Side-chain recognition between a nanobody and homoserine dehydrogenase

The starting design was a nanobody that lay against homoserine dehydrogenase from Desulfovibrio, engaging it with all three CDR loops and the adjoining framework. All structures and binding outcomes described here were computed, and none was measured.

Target sequence, possibly a single domain of the enzyme: MAIVGLGRVGTFFLERLLKHANEGIRITAVVEMRDTPGKLRAQEEGIPIYTLGELSDHSENLDLIFELTGSLNVRAQLKSDLALAGNSRTIVVPETVAHVISCLLGEGCLPDVHPDKGF

Starting nanobody: EVQLVESGGGLVQPGGSLTLSCAASGFTISSYVLAWYRQAPGKKRELVAGIDVEGLLLYMDSVKGRFTISRDNAKNSVYLQMNSLRAEDTAVYYCATLFPGGKGSPKKMNRNLLWGQGTLVTVSS

In silico complex, binder last:
Amino acid sequence: MAIVGLGRVGTFFLERLLKHANEGIRITAVVEMRDTPGKLRAQEEGIPIYTLGELSDHSENLDLIFELTGSLNVRAQLKSDLALAGNSRTIVVPETVAHVISCLLGEGCLPDVHPDKGF
Amino acid sequence: EVQLVESGGGLVQPGGSLTLSCAASGFTISSYVLAWYRQAPGKKRELVAGIDVEGLLLYMDSVKGRFTISRDNAKNSVYLQMNSLRAEDTAVYYCATLFPGGKGSPKKMNRNLLWGQGTLVTVSS
């Protein structure tokens, strides 16, 4: 699977998945243009860091792409790139699903976007 | 040469407080992401807290509400204020950044990890 966006939500999701990574869960790519704590972690783990265009070039072996930027432009570009590549198999997963998965993997959920949380 | 140096570790009682600092030399800390990690004996290194170049803060669930990360650009340093310390906070604490020097195309942002040497925090009666 791949994660697009390693802001607060994406970083938290990456850390949660890495904590529970076993058979059947493999993070093979991330996309983040900014230097974030999640990008630092991905580089430490040896996970390839791609641009959005590079991700589409490696999408044949991806089952899931978690789109966690909250950007309609990023989501639209990603879906367009997959369609142009003839890829109808890779699923672009919305942030809501990542939220549910994170809650189920641990006792905490993904961070609320609420500005007064300090985290 | 570029370095990160942690300080402020020590022995503290449960419920106590400690302030760690991460001083950067050879580069301007405010231009880079900084994260605090810790590694307890026999455990994997884990992210504790981070701050990006825009000042956006991230705290992991285990420290939320107890730890505060801050940046002092005048001192070229990042701090981790640790309050309400517990025995499970015992670890070697590291600061880390992504430092420029990576190789790759304009579409691929490869950077070098830069780690400090670590500072030991022991929470014990």

Numbering is sequential along each chain and follows no antibody scheme. The binder's Tyr37, Ala96, Leu98 and Leu113 gathered around Leu40 on a target helix. In CDR2, Asp52 and Glu54 formed salt bridges with Arg34 on a target loop, while Leu56 and Leu58 rested against Arg8 on another helix. Each variant was made from, and compared with, the best design so far, called the template.

The R111Q variant was predicted to bind worse. In CDR3, Arg111 had formed a salt bridge with target Asp35 and a backbone hydrogen bond to Gln43, while lying near the like-charged Lys39. Glutamine yielded no reliable pose, suggesting that the salt bridge was worth more than relief from that repulsion.

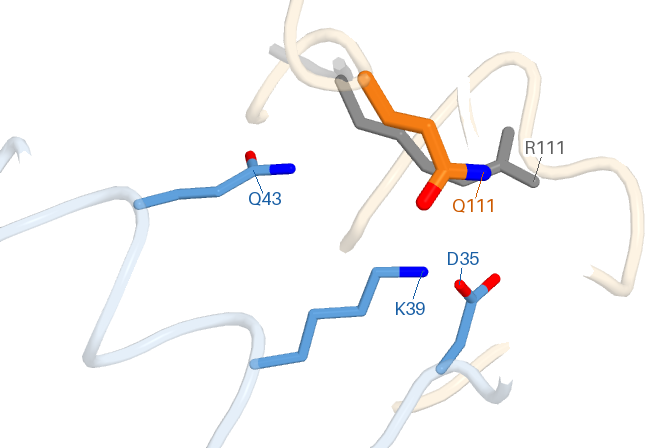
R111Q beside target Asp35, Lys39 and Gln43, with the old side chain in gray, the new one in orange and target residues in blue. Only one of the repeated predictions is pictured each time, with dashes for its possible hydrogen bonds; only those that persist from model to model count as bonds in the text.

With L98D, the modelled interaction got weaker. Leu98 in CDR3 had nestled against target Lys39, Leu40 and Gln43, and the variant could not be placed with confidence. The cost of stripping water from a carboxylate beside Leu40 probably exceeded any attraction to Lys39.

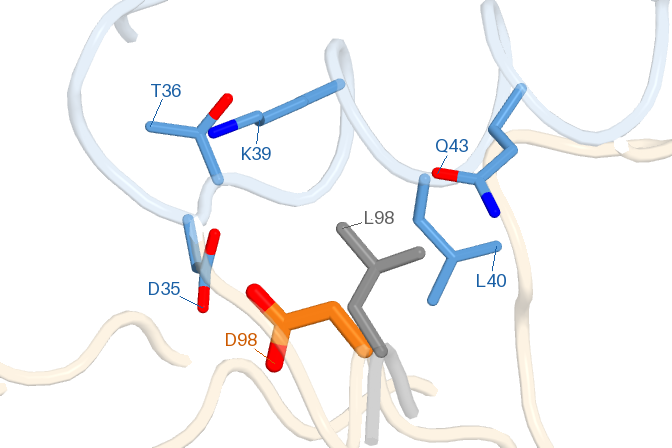
L98D laid onto the template's pose, near target Lys39, Leu40 and Gln43.

D52K gave a poorer predicted binder. It removed the CDR2 aspartate that had paired with target Arg34, and the binding geometry became uncertain. In the old arrangement, lysine would presumably have turned that attraction into repulsion.

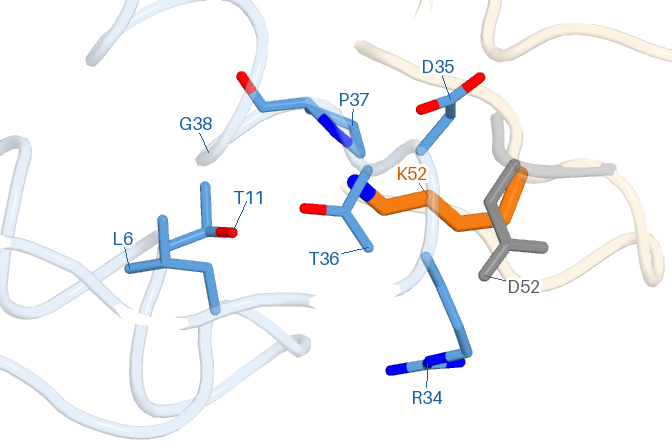
D52K laid onto the template's pose, near target Arg34, Asp35 and Pro37.

L58F was expected to enhance affinity, and this variant became the template. Leucine at this CDR2 position had touched target Arg8 and Thr11; phenylalanine kept both and also reached Gly7 and Pro37. The broader ring seemed to cover the surface between helix and loop well enough to offset the loss of contacts from binder Tyr59 and Lys64 to target Phe119.

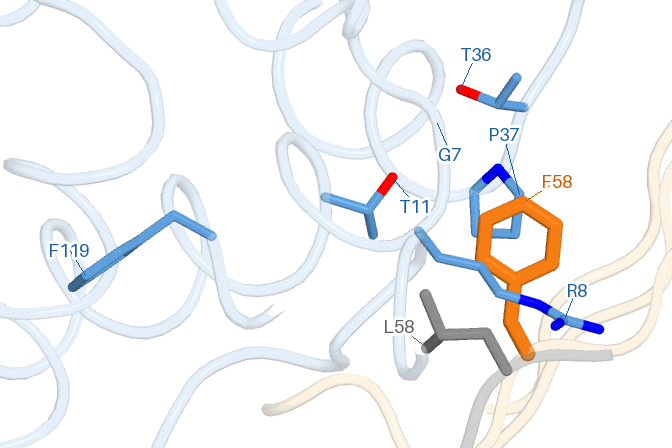
L58F with target Gly7, Arg8, Thr11, Pro37 and Phe119.

L98K made the nanobody far less likely to bind, by the model. No dependable pose replaced the one in which leucine had met target Lys39, Leu40 and Gln43. Repulsion from Lys39 may have contributed, but since both charges fared poorly here, a need for nonpolar packing was the simpler inference.

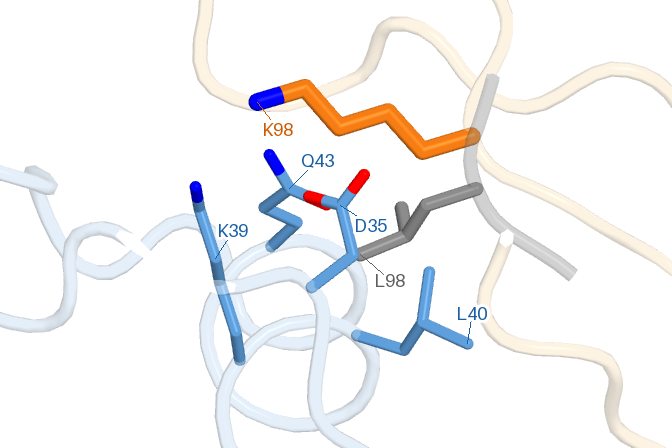
L98K with target Asp35, Lys39, Leu40 and Gln43.

L56E+R111H was predicted to bind worse. Binder Leu56 had leaned on target Arg8, and Arg111 had paired with target Asp35. Glutamate might in principle attract Arg8, whereas the shorter, mostly neutral histidine would be unlikely to preserve the salt bridge. The complex was too uncertain to check either idea, and the two effects could not be separated.

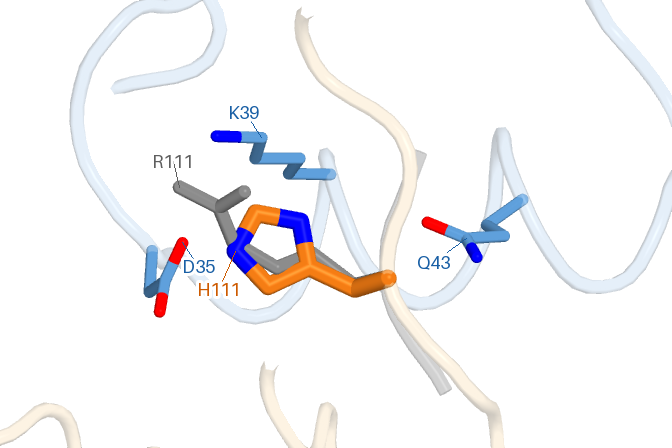
The R111H edit with target Asp35, Lys39 and Gln43.

For L57A+R111Q, the modelled interaction got much weaker. Leu57 in CDR2 had made a backbone hydrogen bond to target Arg8, and the charge facing Asp35 was again removed, leaving no well-defined pose. The setback was larger than for R111Q alone, hinting that Leu57 helped support its loop, although the templates differed.

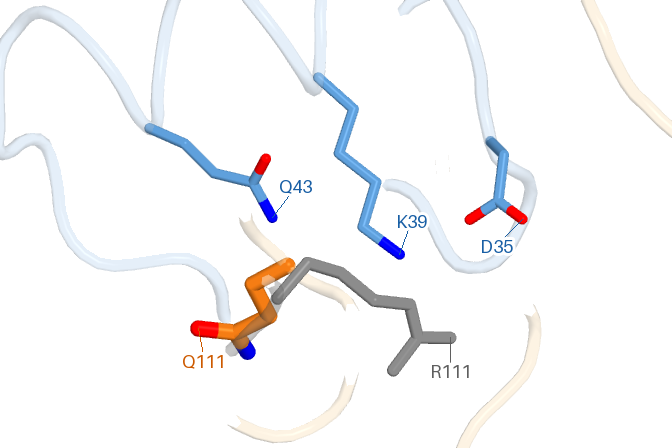
The R111Q edit of this pair, with target Asp35, Lys39 and Gln43.

P106L produced a better predicted binder and was carried forward. Pro106 in CDR3 had no consistent contact with the target, and leucine only grazed the target's Glu54. So small a contact hardly explained the gain; releasing proline's backbone constraint may have let the loop settle more favorably.

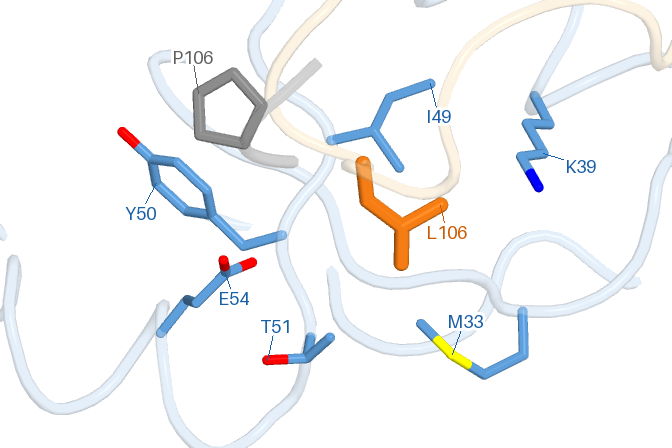
P106L with the old binder laid onto the new pose, near target Ile49, Tyr50 and Glu54.

L106R+K107T was expected to reduce affinity. Leu106 had brushed the target's Glu54 and Lys107 had lain against it, but neither replacement held a lasting contact, despite arginine's complementary charge. Elsewhere, binder Phe58 shifted from target Glu15 toward Gly7 and Arg8, and binder Leu47 lost target Arg41. The effects thus appeared to spread beyond CDR3.

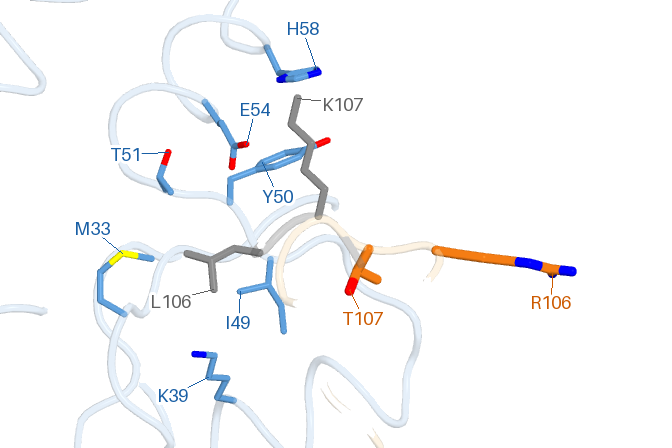
L106R+K107T near target Ile49, Tyr50, Glu54 and His58.

A96D+L106Y was a far poorer predicted binder. Ala96, at the base of CDR3, had sat against target Leu40, while Leu106 had only skimmed target Glu54. The variant found no convincing placement. A charge in the nonpolar cluster around Leu40 was a plausible cause, though the bulky tyrosine could have contributed.

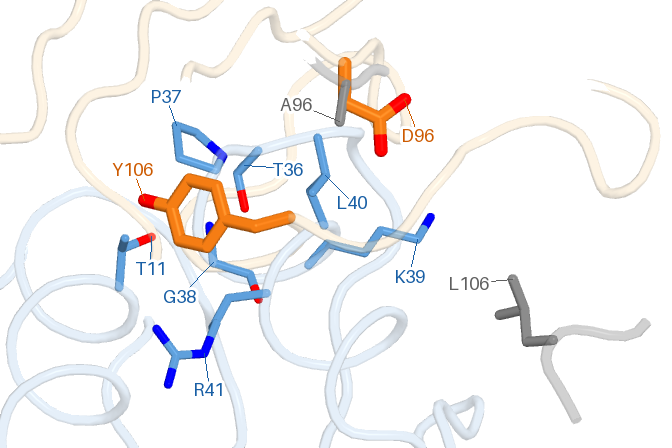
A96D+L106Y laid onto the template's pose, with target Pro37, Leu40 and Arg41.

With G50N+T97I, binding became much less likely, by the model. Gly50 in CDR2 had lightly touched target Pro37, as Thr97 in CDR3 had touched Leu40, and no trustworthy pose emerged after the edits. Added bulk may have crowded the interface or disturbed the nanobody's own packing.

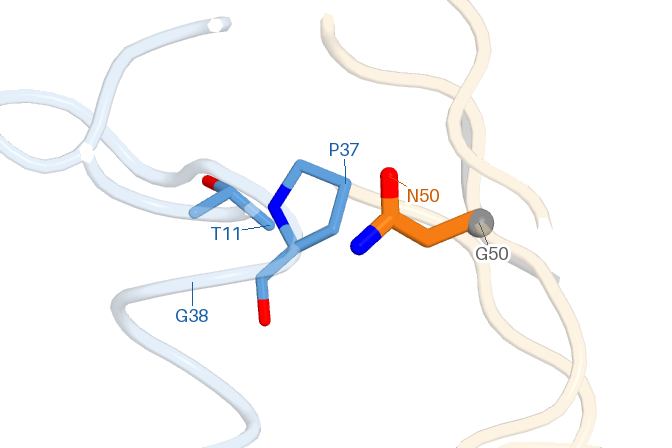
The G50N edit laid onto the template's pose, near target Thr11, Pro37 and Gly38.

F58K was predicted to bind far worse. In this template the ring lay across target Thr11, Phe12, Glu15 and Pro37, whereas lysine left the docking unresolved. Its possible attraction to Glu15 apparently could not replace a broad nonpolar face, consistent with the earlier preference for phenylalanine over leucine.

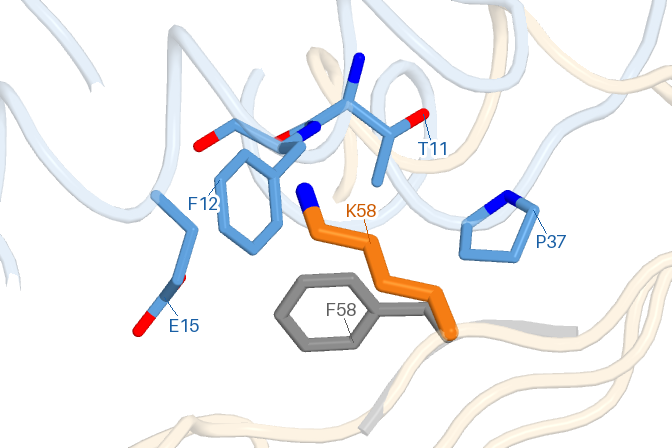
F58K laid onto the template's pose, with target Thr11, Phe12, Glu15 and Pro37.

L106R+M109K was expected to reduce affinity sharply. In CDR3, Met109 had packed against target Ile49, and lysine instead formed a salt bridge with target Glu54. Arg106 again found no stable partner, and binder Tyr37, Leu47 and Leu56 lost their respective contacts with target Glu44, Arg41 and Gly7. The new ion pair seemed a poor exchange for this packing, although neither edit was tested alone.

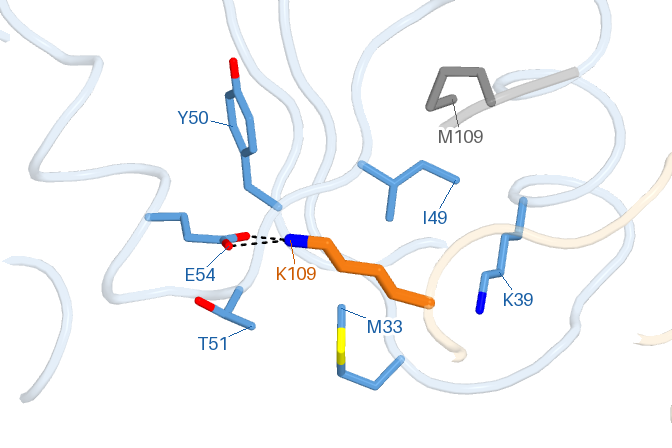
The M109K edit with the old binder laid onto the new pose, near target Met33, Ile49 and Glu54.

I51N+N110V greatly weakened the modelled interaction. Before and after, position 51 in CDR2 just reached target Pro37 and position 110 in CDR3 just reached Gln43, but the overall pose moved. These faint contacts did not explain the loss, which may have arisen from altered loop support.

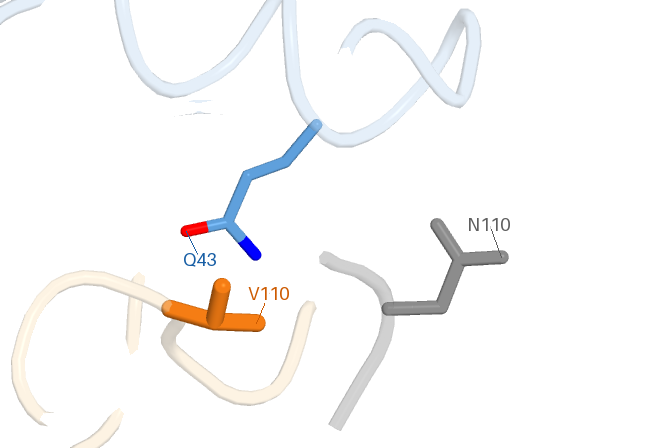
The N110V edit with the old binder laid onto the new pose, beside target Gln43.

V53S+K107G was predicted to bind far better and became the template. Position 53 in CDR2 had no persistent target contact as either valine or serine. Lys107 had rested on target Glu54, whereas glycine lightly met Pro48, Ile49, Tyr50 and Glu54. Binder Leu106 gained packing against target Pro48, Met109 against Met33, and the binder's own Glu54 against Arg34, while Tyr37 lost target Arg41. Glycine may have let CDR3 fit more closely, but the gain could be assigned only to the pair.

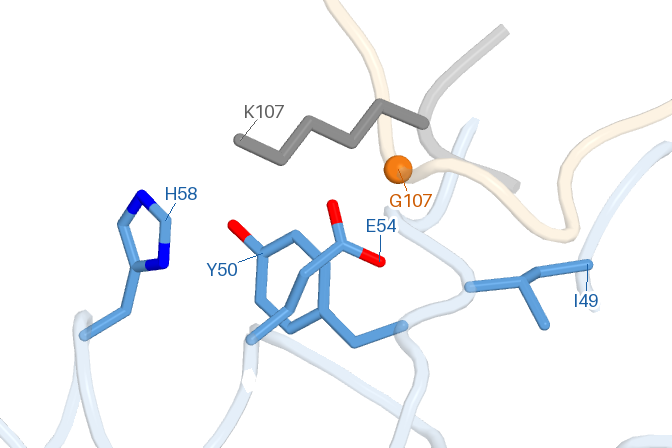
The K107G edit with target Ile49, Tyr50, Glu54 and His58.

E54D left predicted binding about the same and was not adopted. The binder's glutamate had both packed against target Arg34 and formed a salt bridge with it, and aspartate kept only the bridge. Charge therefore seemed to matter more here than length.

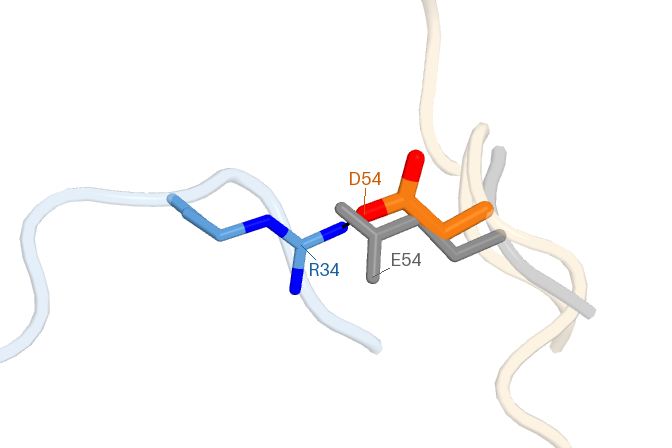
The binder's E54D edit beside target Arg34.

The best design overall carried V53S+L58F+P106L+K107G. It was a far better predicted binder than the start, and its interface was modelled with confidence.

Final nanobody: EVQLVESGGGLVQPGGSLTLSCAASGFTISSYVLAWYRQAPGKKRELVAGIDSEGLLFYMDSVKGRFTISRDNAKNSVYLQMNSLRAEDTAVYYCATLFPGGKGSLGKMNRNLLWGQGTLVTVSS

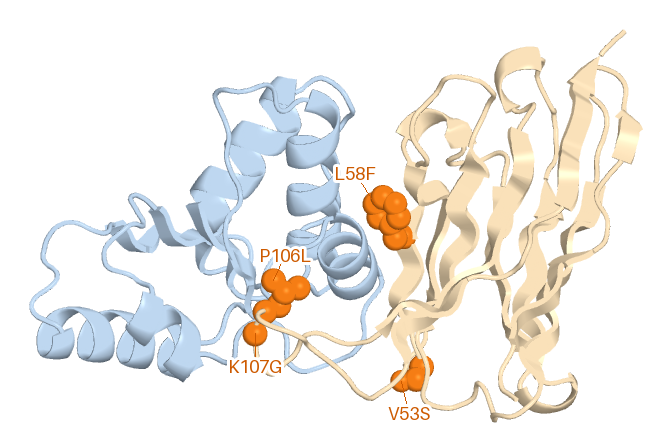
The whole final complex, with the target in pale blue, the binder in pale orange and the side chains changed by V53S+L58F+P106L+K107G as orange spheres.

Against this target, the predictions favored an uncharged, largely nonpolar cluster around Leu40, supplied by binder Val33, Ala35, Tyr37, Leu98 and Leu113, together with an aromatic ring at position 58 over target Thr11 and Pro37. They favored acidic residues at binder positions 52 and 54 facing Arg34, with either acid serving at 54. Arginine was preferred at 111, although its salt bridge to target Asp35 was absent from the final model.

Along the target loop from Pro48 to Thr51, the preferred CDR3 carried Leu106, Gly107 (tested only together with Ser53), a nonpolar Met109 and Asn110, which in the final model hydrogen-bonded to target Gln43 and the backbone of Ile47 and Ile49. The predictions argued against either charge at binder position 98 and lysine at 52 or 58. Less directly, paired edits cautioned against an acid at 96, added bulk at 50 and 97, and positive charges at 106 and 109, even where a new salt bridge could form.